Student: The target is an anti-anti-sigma factor from Gammaproteobacteria: MSIQASMSADSQILTINVKGRFDFGSHQEFRSAYERSGLTPRQYVVDLHETDYIDSSALGMLLLLRDHAGGDSADIRIVHCNPDVRKVLSISNFEQLFSIE

The starting nanobody is: EVQLVESGGGLVQPGGSLTLSCAASGFLSNILLTAWYRQAPGKKRELVAGVVPGGILDYMDSVKGRFTISRDNAKNSVYLQMNSLRAEDTAVYYCAAFMLRGGIKSYWGQGTLVTVSS

The two are predicted to dock like this:
């Protein structure tokens, strides 16, 4: 249950890596990951390559990230989903709001 | 069909308290997020507090420790308890719900005005 964030050298891209379960228990670490920078990056990348579980609370937390990042103008990529996580995002139709790769 | 109705706004002195209520009606399913937003004159609407299926999420830094969100699932209601109010809390407060319905749909209440003034 570990969330790490890294900012690109030019401060334009913030990458948030989520290990293990992405559920309500992750909410404080996830919020801290995107609120600590003091800068507003142009793009957010949510990297789920080590994420093995995602639920509806995490979907709500992604909507809050989108709100932080500018709402309809937000540029958020969700990357490296395993098949089970990708299925949850597809069933939830999250491609309409996020770039999912 | 889905309706959100806010209540509890009003005029209050600095240091005072108000409780805002958001009652939801209609067909309520697949709610991903219910949240309180506020919009002060001349400013963008901003998130104050939220609730996801698993629980209550963190509050914006300026209200942390002063505002408490809670929910009553039996009444389909979400509450915002506001304590130690300050002039900068003056805004129209909106309740919003984000539901999965073939895509993500948002529903918004009409807003309730909170004025903090001596």
């Amino acid at each position: 249950m570990s969330i790490q964030a890294s900012m690109s050298a030019d401060s334009q891209i913030l990458t948030i890596n989520v290990k293990g379960r992405f559920d309500f228990g992750s909410h404080q670490e996830f919020r801290s990951a995107y609120e600590r920078s003091g800068l507003t990056p142009r793009q957010y990348v949510v990297d789920l390559h080590e994420t093995d579980y995602i639920d509806s609370s995490a979907l709500g937390m992604l909507l809050l990230l989108r709100d932080h990042a500018g709402g309809d103008s937000a540029d958020i990529r969700i990357v490296h989903c395993n098949p089970d996580v990708r299925k949850v995002l597809s069933i939830s139709n999250f491609e309409q709001l996020f770039s999912i790769e | 069909e889905v309706q959100l109705v806010e209540s509890g706004g009003g005029l209050v002195q600095p240091g005072g308290s108000l409780t805002l209520s958001c009652a939801a009606s209609g067909f309520l399913s697949n709610i991903l997020l219910t949240a309180w937003y506020r919009q002060a004159p001349g400013k963008k609407r901003e998130l104050v507090a939220g609730v996801v299926p698993g629980g209550i999420l963190d509050y914006m830094d300026s209200v942390k420790g002063r505002f408490t969100i809670s929910r009553d699932n039996a009444k389909n209601s979400v509450y915002l308890q506001m304590n130690s109010l300050r002039a900068e809390d003056t805004a129209v407060y909106y309740c919003a719900a984000f539901m999965l319905r073939g895509g993500i749909k948002s529903y918004w209440g009409q807003g309730t005005l909170v004025t903090v003034s001596s």

Tutor: All structures and binding outcomes here are computed predictions, not measurements.

Student: Numbering sequentially along each chain, what happens with tyrosine in place of the binder's Phe98 and leucine in place of Ile104?

Tutor: The predicted effect is positive, and this mutant becomes the working design. Both positions lie in CDR3. Phe98 only grazes the target's Leu63, whereas tyrosine rests against it. Leu104 keeps the hydrophobic contacts with target Leu63, Phe94 and Leu97 and adds a hydrogen bond between its backbone and that of Ser92, while the binder's Gly102 loses its bond to target Asn93. Fuller coverage of Leu63 may help, but neither mutation can be credited alone.

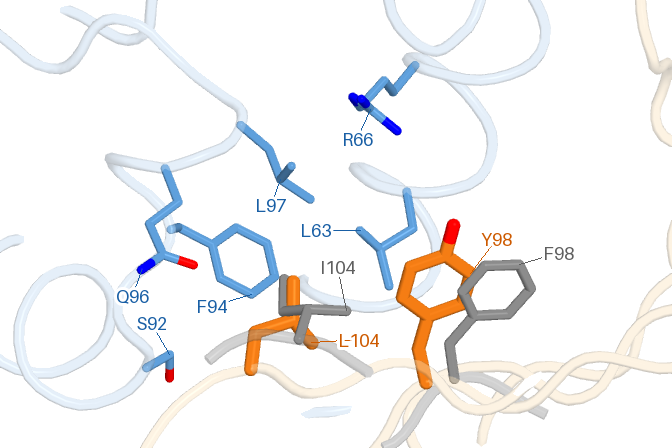
Leucine at 104 and tyrosine at 98 near target Leu63, Ser92 and Phe94, with old side chains gray, new ones orange and target residues blue. In every panel, a dashed line is a polar contact in that particular model; some don't hold up in repeat predictions, and the text doesn't count them.

Student: What about valine in place of Leu33, asparagine in place of Ile56 and alanine in place of Asp58?

Tutor: The modelled interaction gets much weaker. In the working design, Leu33 in CDR1 touches target Leu63 and Leu64. In CDR2, Ile56 meets target Phe24 and His27, and Asp58 forms a salt bridge with Arg31. The mutant cannot be placed reliably, so the loss of hydrophobic surface and a charge pair is only a likely explanation.

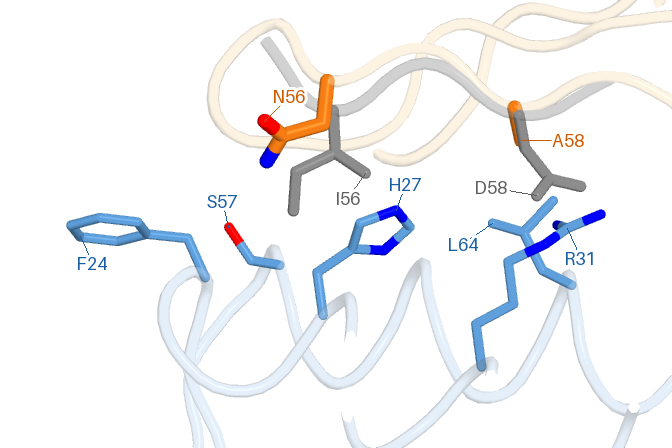
Alanine at 58 and asparagine at 56, overlaid on the earlier pose near target Phe24, His27 and Arg31.

Student: And serine in place of Val52, glutamine in place of Leu100 and phenylalanine in place of Leu104?

Tutor: This is a far poorer predicted binder, with no dependable bound structure. Val52 in CDR2 normally lies against target Ser57, Gly60 and Leu64, and Leu100 in CDR3 against Ser92. Polar replacements may suit those spots badly, and a rigid ring at 104 may crowd the target's Phe94 and Leu97.

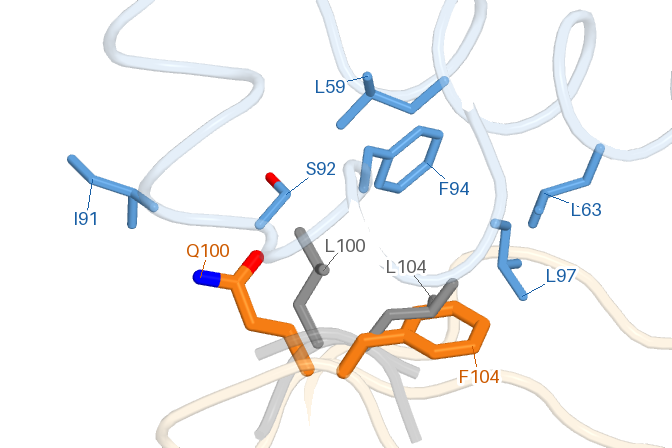
Phenylalanine at 104 and glutamine at 100, overlaid on the earlier pose near target Ser92, Phe94 and Leu97.

Student: What comes of isoleucine in place of each of Thr34, Val52 and Leu104?

Tutor: Together they are predicted to improve binding, and all three pass into the working design. Ile52, one carbon larger than valine, keeps target Ser57 and Gly60 and reaches Phe24 instead of Leu64. Ile104 holds the same hydrophobic patch without the backbone bond to target Ser92, and Ile34 in CDR1 makes no lasting contact.

Elsewhere, the binder's Asp58 and Tyr98 gain hydrogen bonds to target Gln28 and Asp67 respectively, while its Leu32 leaves Ser56 and Phe94. The gain may come from this overall resettling.

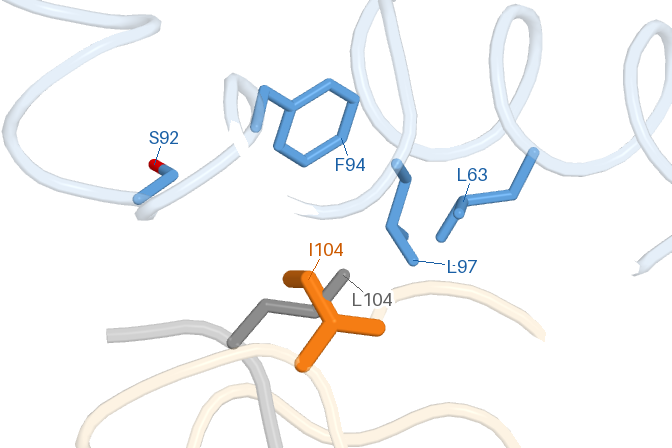
Isoleucine in place of Leu104, beside target Leu63, Ser92, Phe94 and Leu97.

Student: How about phenylalanine in place of Leu32, tyrosine in place of Pro53 and isoleucine in place of Tyr98?

Tutor: The predicted effect is strongly negative, and the mutant's position is uncertain. Leu32 in CDR1 fits against target Leu59 and Leu63, and Pro53 in CDR2 against Ser56 and Ser57. Aromatic rings may be too bulky so close to this helix. Isoleucine at 98 also lacks the hydroxyl that lets tyrosine bond to target Asp67.

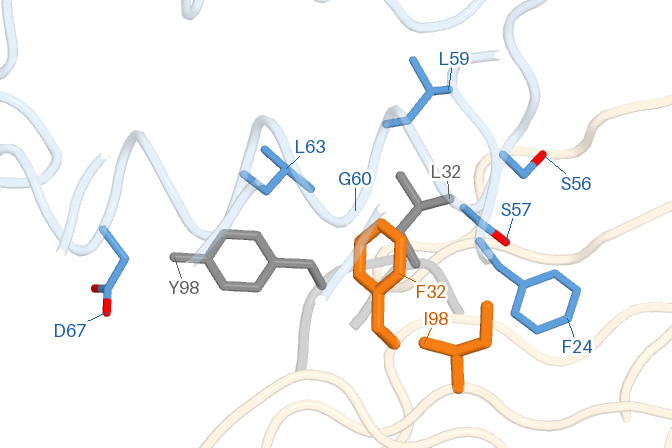
Phenylalanine at 32 and isoleucine at 98, with target Leu59, Leu63 and Asp67.

Student: What follows from phenylalanine in place of Leu33, glutamate in place of Asp58 and threonine in place of Ile104?

Tutor: They are predicted to impair binding severely, leaving no settled complex. Threonine would bring a hydroxyl into the greasy patch of target Leu63, Phe94 and Leu97. Glutamate keeps the charge but may overshoot target Gln28, and phenylalanine may crowd target Leu64.

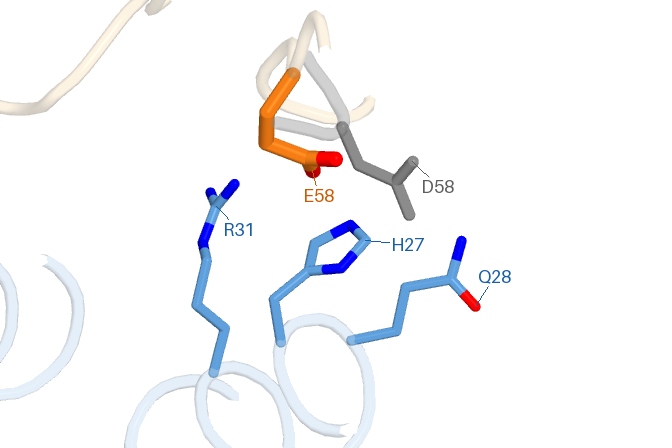
Glutamate at 58, overlaid on the earlier pose near target His27, Gln28 and Arg31.

Student: Suppose phenylalanine in place of Leu32 comes with arginine in place of Gly55 and phenylalanine in place of Tyr98?

Tutor: That is predicted to weaken binding greatly, and no trustworthy complex emerges. Phe98 keeps the ring but cannot hydrogen bond to target Asp67. Gly55 in CDR2 only brushes target Phe24, and arginine would put bulk and charge beside that nonpolar ring. Phe32 has now appeared in two much poorer mutants, which makes it suspect without isolating it.

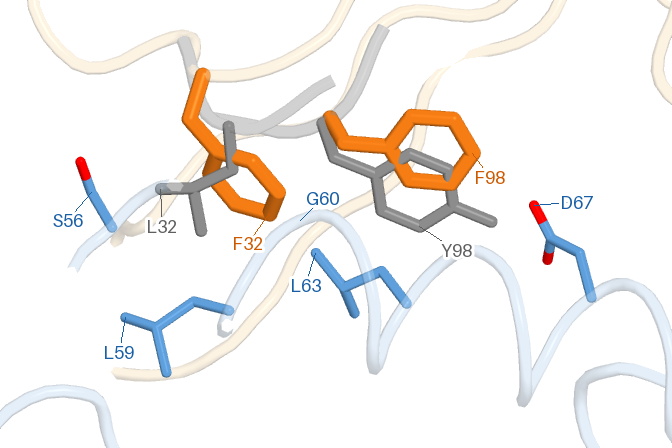
Phenylalanines at 32 and 98, overlaid on the earlier pose near target Leu59, Leu63 and Asp67.

Student: What do arginine in place of Leu33 and tyrosine in place of Asp58 do?

Tutor: They make the modelled interaction far weaker. Arg33 gives up leucine's contact with target Leu64 for a salt bridge with Asp67 and a hydrogen bond to the backbone of Leu63. Tyr58 leans on target Leu64 but loses the hydrogen bonds to Gln28 and Arg31. The binder's Ile52 also slips off Phe24 and Ser57, and its framework Leu47 off Leu64. A new salt bridge apparently cannot repay so much disruption.

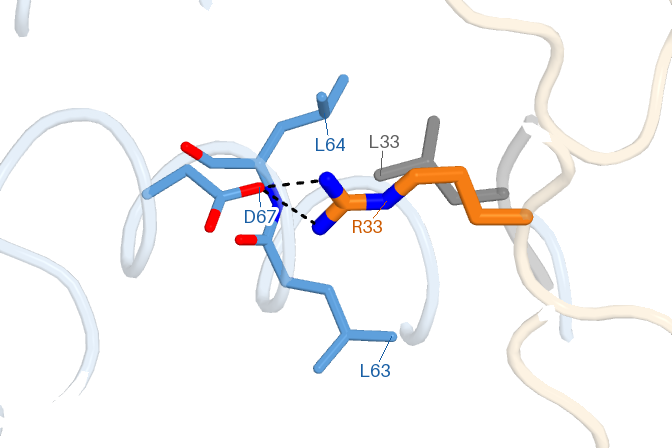
Arginine in place of Leu33, beside target Leu63, Leu64 and Asp67.

Student: And glutamine in place of Leu100 with histidine in place of Gly103?

Tutor: The mutant is a much poorer predicted binder. Gln100 still meets target Ser92 and adds a hydrogen bond to the backbone of Ile91, while His103, like glycine, only skims the target. These contacts do not explain the drop, though CDR3 may need glycine's flexibility or leucine's nonpolar surface.

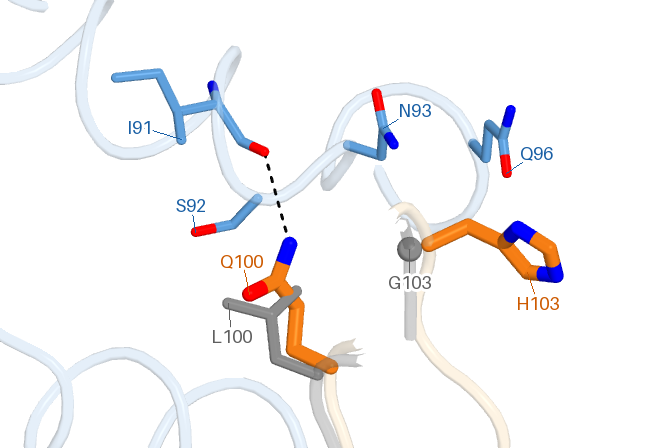
Glutamine at 100 and histidine at 103, with target Ile91, Ser92, Asn93 and Gln96.

Student: What about serine in place of Gly54 and valine in place of Ile104?

Tutor: The predicted effect is negative. Ser54 in CDR2 sits against target Phe24, which glycine hardly reaches, but the binder's Ile52 loses Phe24 and Ser57, and its Leu57 loses His27. The shorter Val104 keeps target Phe94 and Leu97 and gains a backbone bond to Ser92, yet no longer covers Leu63. Either loss of packing could be responsible.

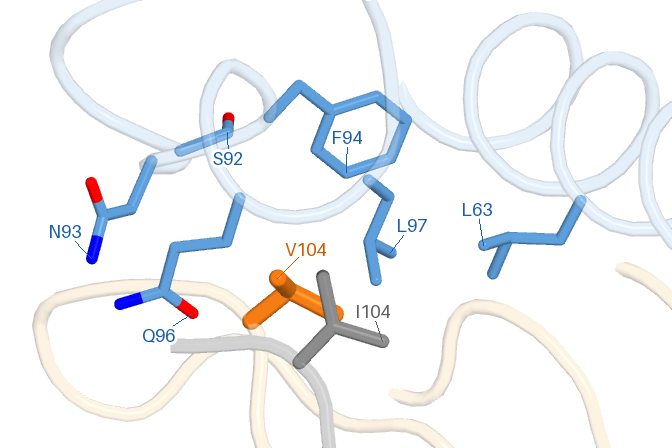
Valine in place of Ile104, near target Leu63, Ser92, Phe94 and Leu97.

Student: How do tryptophan in place of Asp58, lysine in place of Tyr98 and tyrosine in place of Leu100 fare?

Tutor: The modelled interaction gets weaker. Trp58 lies on target Arg31 and Leu64 without aspartate's hydrogen bonds. Lys98 forms a salt bridge with target Asp67 but sits near the positive Arg66, which may offset the benefit. Tyr100 adds contact with target Ile91, while the binder's Ile52 shifts from Phe24 and Ser57 toward Met61 and Leu64.

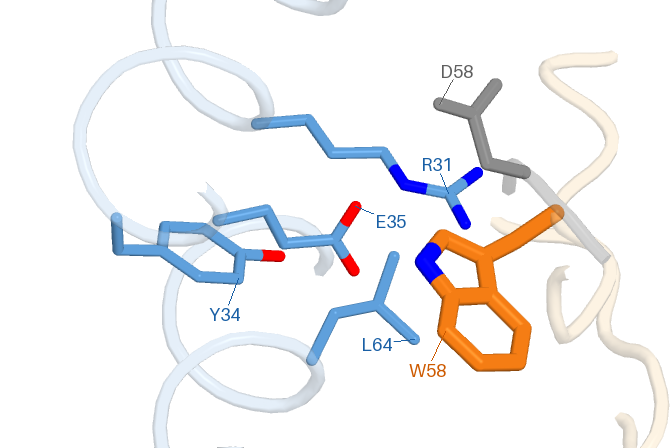
Tryptophan at 58 near target Arg31 and Leu64, with the earlier binder overlaid on the new pose.

Student: And isoleucine in place of Leu33 with threonine in place of Ile104?

Tutor: This pair is predicted to weaken binding sharply, and its placement is unreliable. Threonine again puts a polar group where isoleucine covers target Leu63, Phe94 and Leu97. That seems the likelier cause, although different branching at 33 could also spoil the fit against target Leu64.

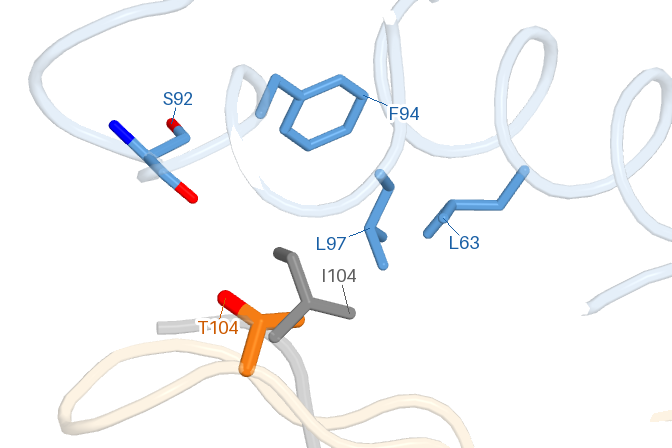
Threonine at 104, overlaid on the earlier pose near target Leu63, Phe94 and Leu97.

Student: What happens with serine in place of Ile52 and glutamine in place of Asp58?

Tutor: The result is a far poorer predicted binder, without a clear binding mode. Serine is probably too small and polar to replace isoleucine against target Phe24, Ser57 and Gly60. Glutamine removes the negative charge near target Arg31 and may disturb the bond to Gln28.

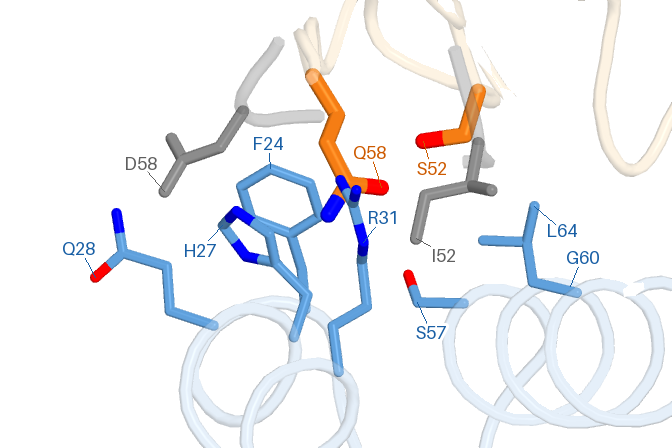
Glutamine at 58 and serine at 52, overlaid on the earlier pose near target Phe24, Gln28, Arg31 and Gly60.

Student: What of asparagine in place of Ile52, threonine in place of Gly103 and proline in place of Ile104?

Tutor: The predicted effect is heavily negative, and the new contacts cannot be read with confidence. Two hydrophobic anchors go at once, one facing target Phe24 and the other Phe94. Threonine and proline may also restrict the shapes CDR3 can take.

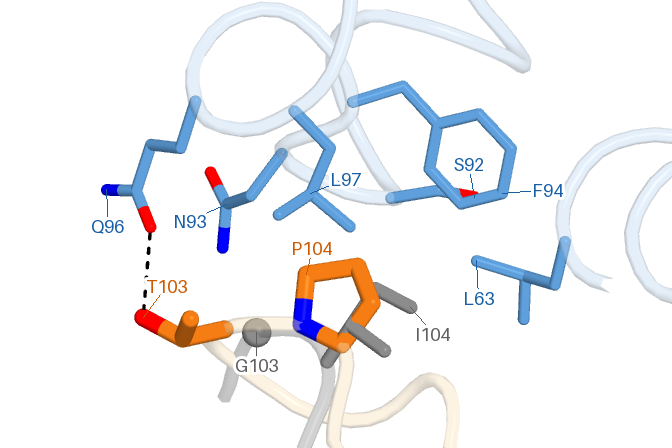
Proline at 104 and threonine at 103, with target Leu63, Asn93, Phe94 and Leu97.

Student: How about tryptophan in place of Tyr98, isoleucine in place of Met99 and leucine in place of Ile104?

Tutor: These are predicted to impair binding. Trp98 keeps target Leu63 but loses Asp67, and position 99 makes no stable contact either way. Leu104 regains the backbone bond to target Ser92 but leaves Leu63, and the binder's Asp58 loses its bond to Gln28. Leucine at 104 belongs to an earlier improvement, so its effect may depend on its neighbours.

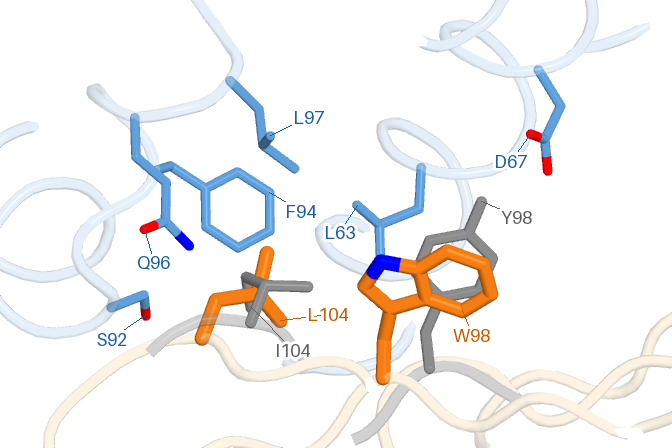
Leucine at 104 and tryptophan at 98, near target Leu63, Asp67, Ser92 and Phe94.

Student: And proline in place of Ile56, glycine in place of Tyr98 and isoleucine in place of Leu100?

Tutor: The modelled interaction gets far weaker, with no reliable bound arrangement. Glycine removes the whole side chain that meets target Leu63 and Asp67. Ile56 only grazes target Phe24 and His27, but proline could distort CDR2, and Ile100 may fit differently against target Ser92.

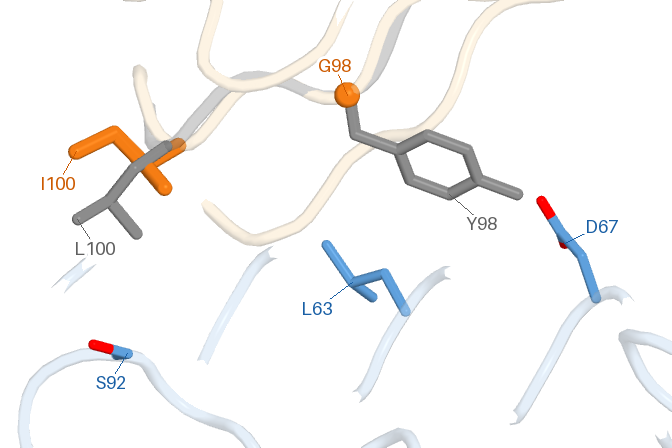
Glycine at 98 and isoleucine at 100, overlaid on the earlier pose near target Leu63, Asp67 and Ser92.

Student: Which design comes out best?

Tutor: The working design, with isoleucine in place of Thr34 and Val52 and tyrosine in place of Phe98. Position 104 is back to isoleucine. It is a far better predicted binder than the start, with a confidently modelled interface: EVQLVESGGGLVQPGGSLTLSCAASGFLSNILLIAWYRQAPGKKRELVAGVIPGGILDYMDSVKGRFTISRDNAKNSVYLQMNSLRAEDTAVYYCAAYMLRGGIKSYWGQGTLVTVSS

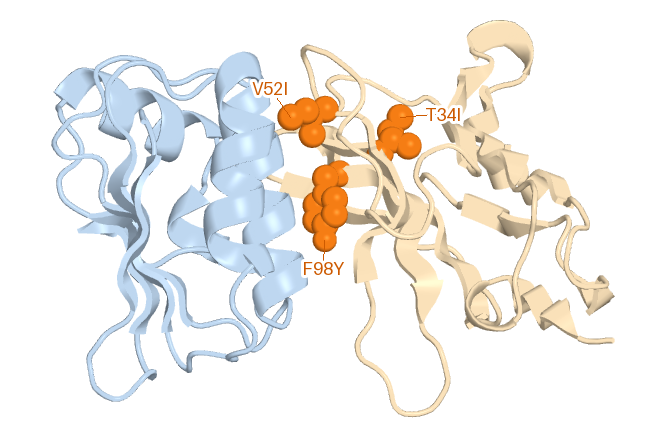
The final complex, with the target pale blue, the binder pale orange and the side chains that differ from the start as orange spheres.

Student: So what does this target want from a binder?

Tutor: The predictions favor medium-sized aliphatic side chains on its hydrophobic helices: Leu32 and Leu33 against target Leu59, Leu63 and Leu64, Ile52 against Phe24 and Gly60, and Ile104 against Leu63, Phe94 and Leu97. The binder's Leu47, Pro53, Leu57 and Leu100 extend that surface.

Around it they favor well-placed hydrogen bonds, from Asp58 to target Gln28 and Arg31, from Tyr98 and framework Tyr37 to target Asp67, and from the Gly102 backbone to target Asn93. Since the mutations come in groups, the cautions are inferences: avoid polar residues at 52 and 104, bulky ones at 32, 33 and 53, and replacements for Asp58, Tyr98 or the loop glycines that gain one contact while unsettling others.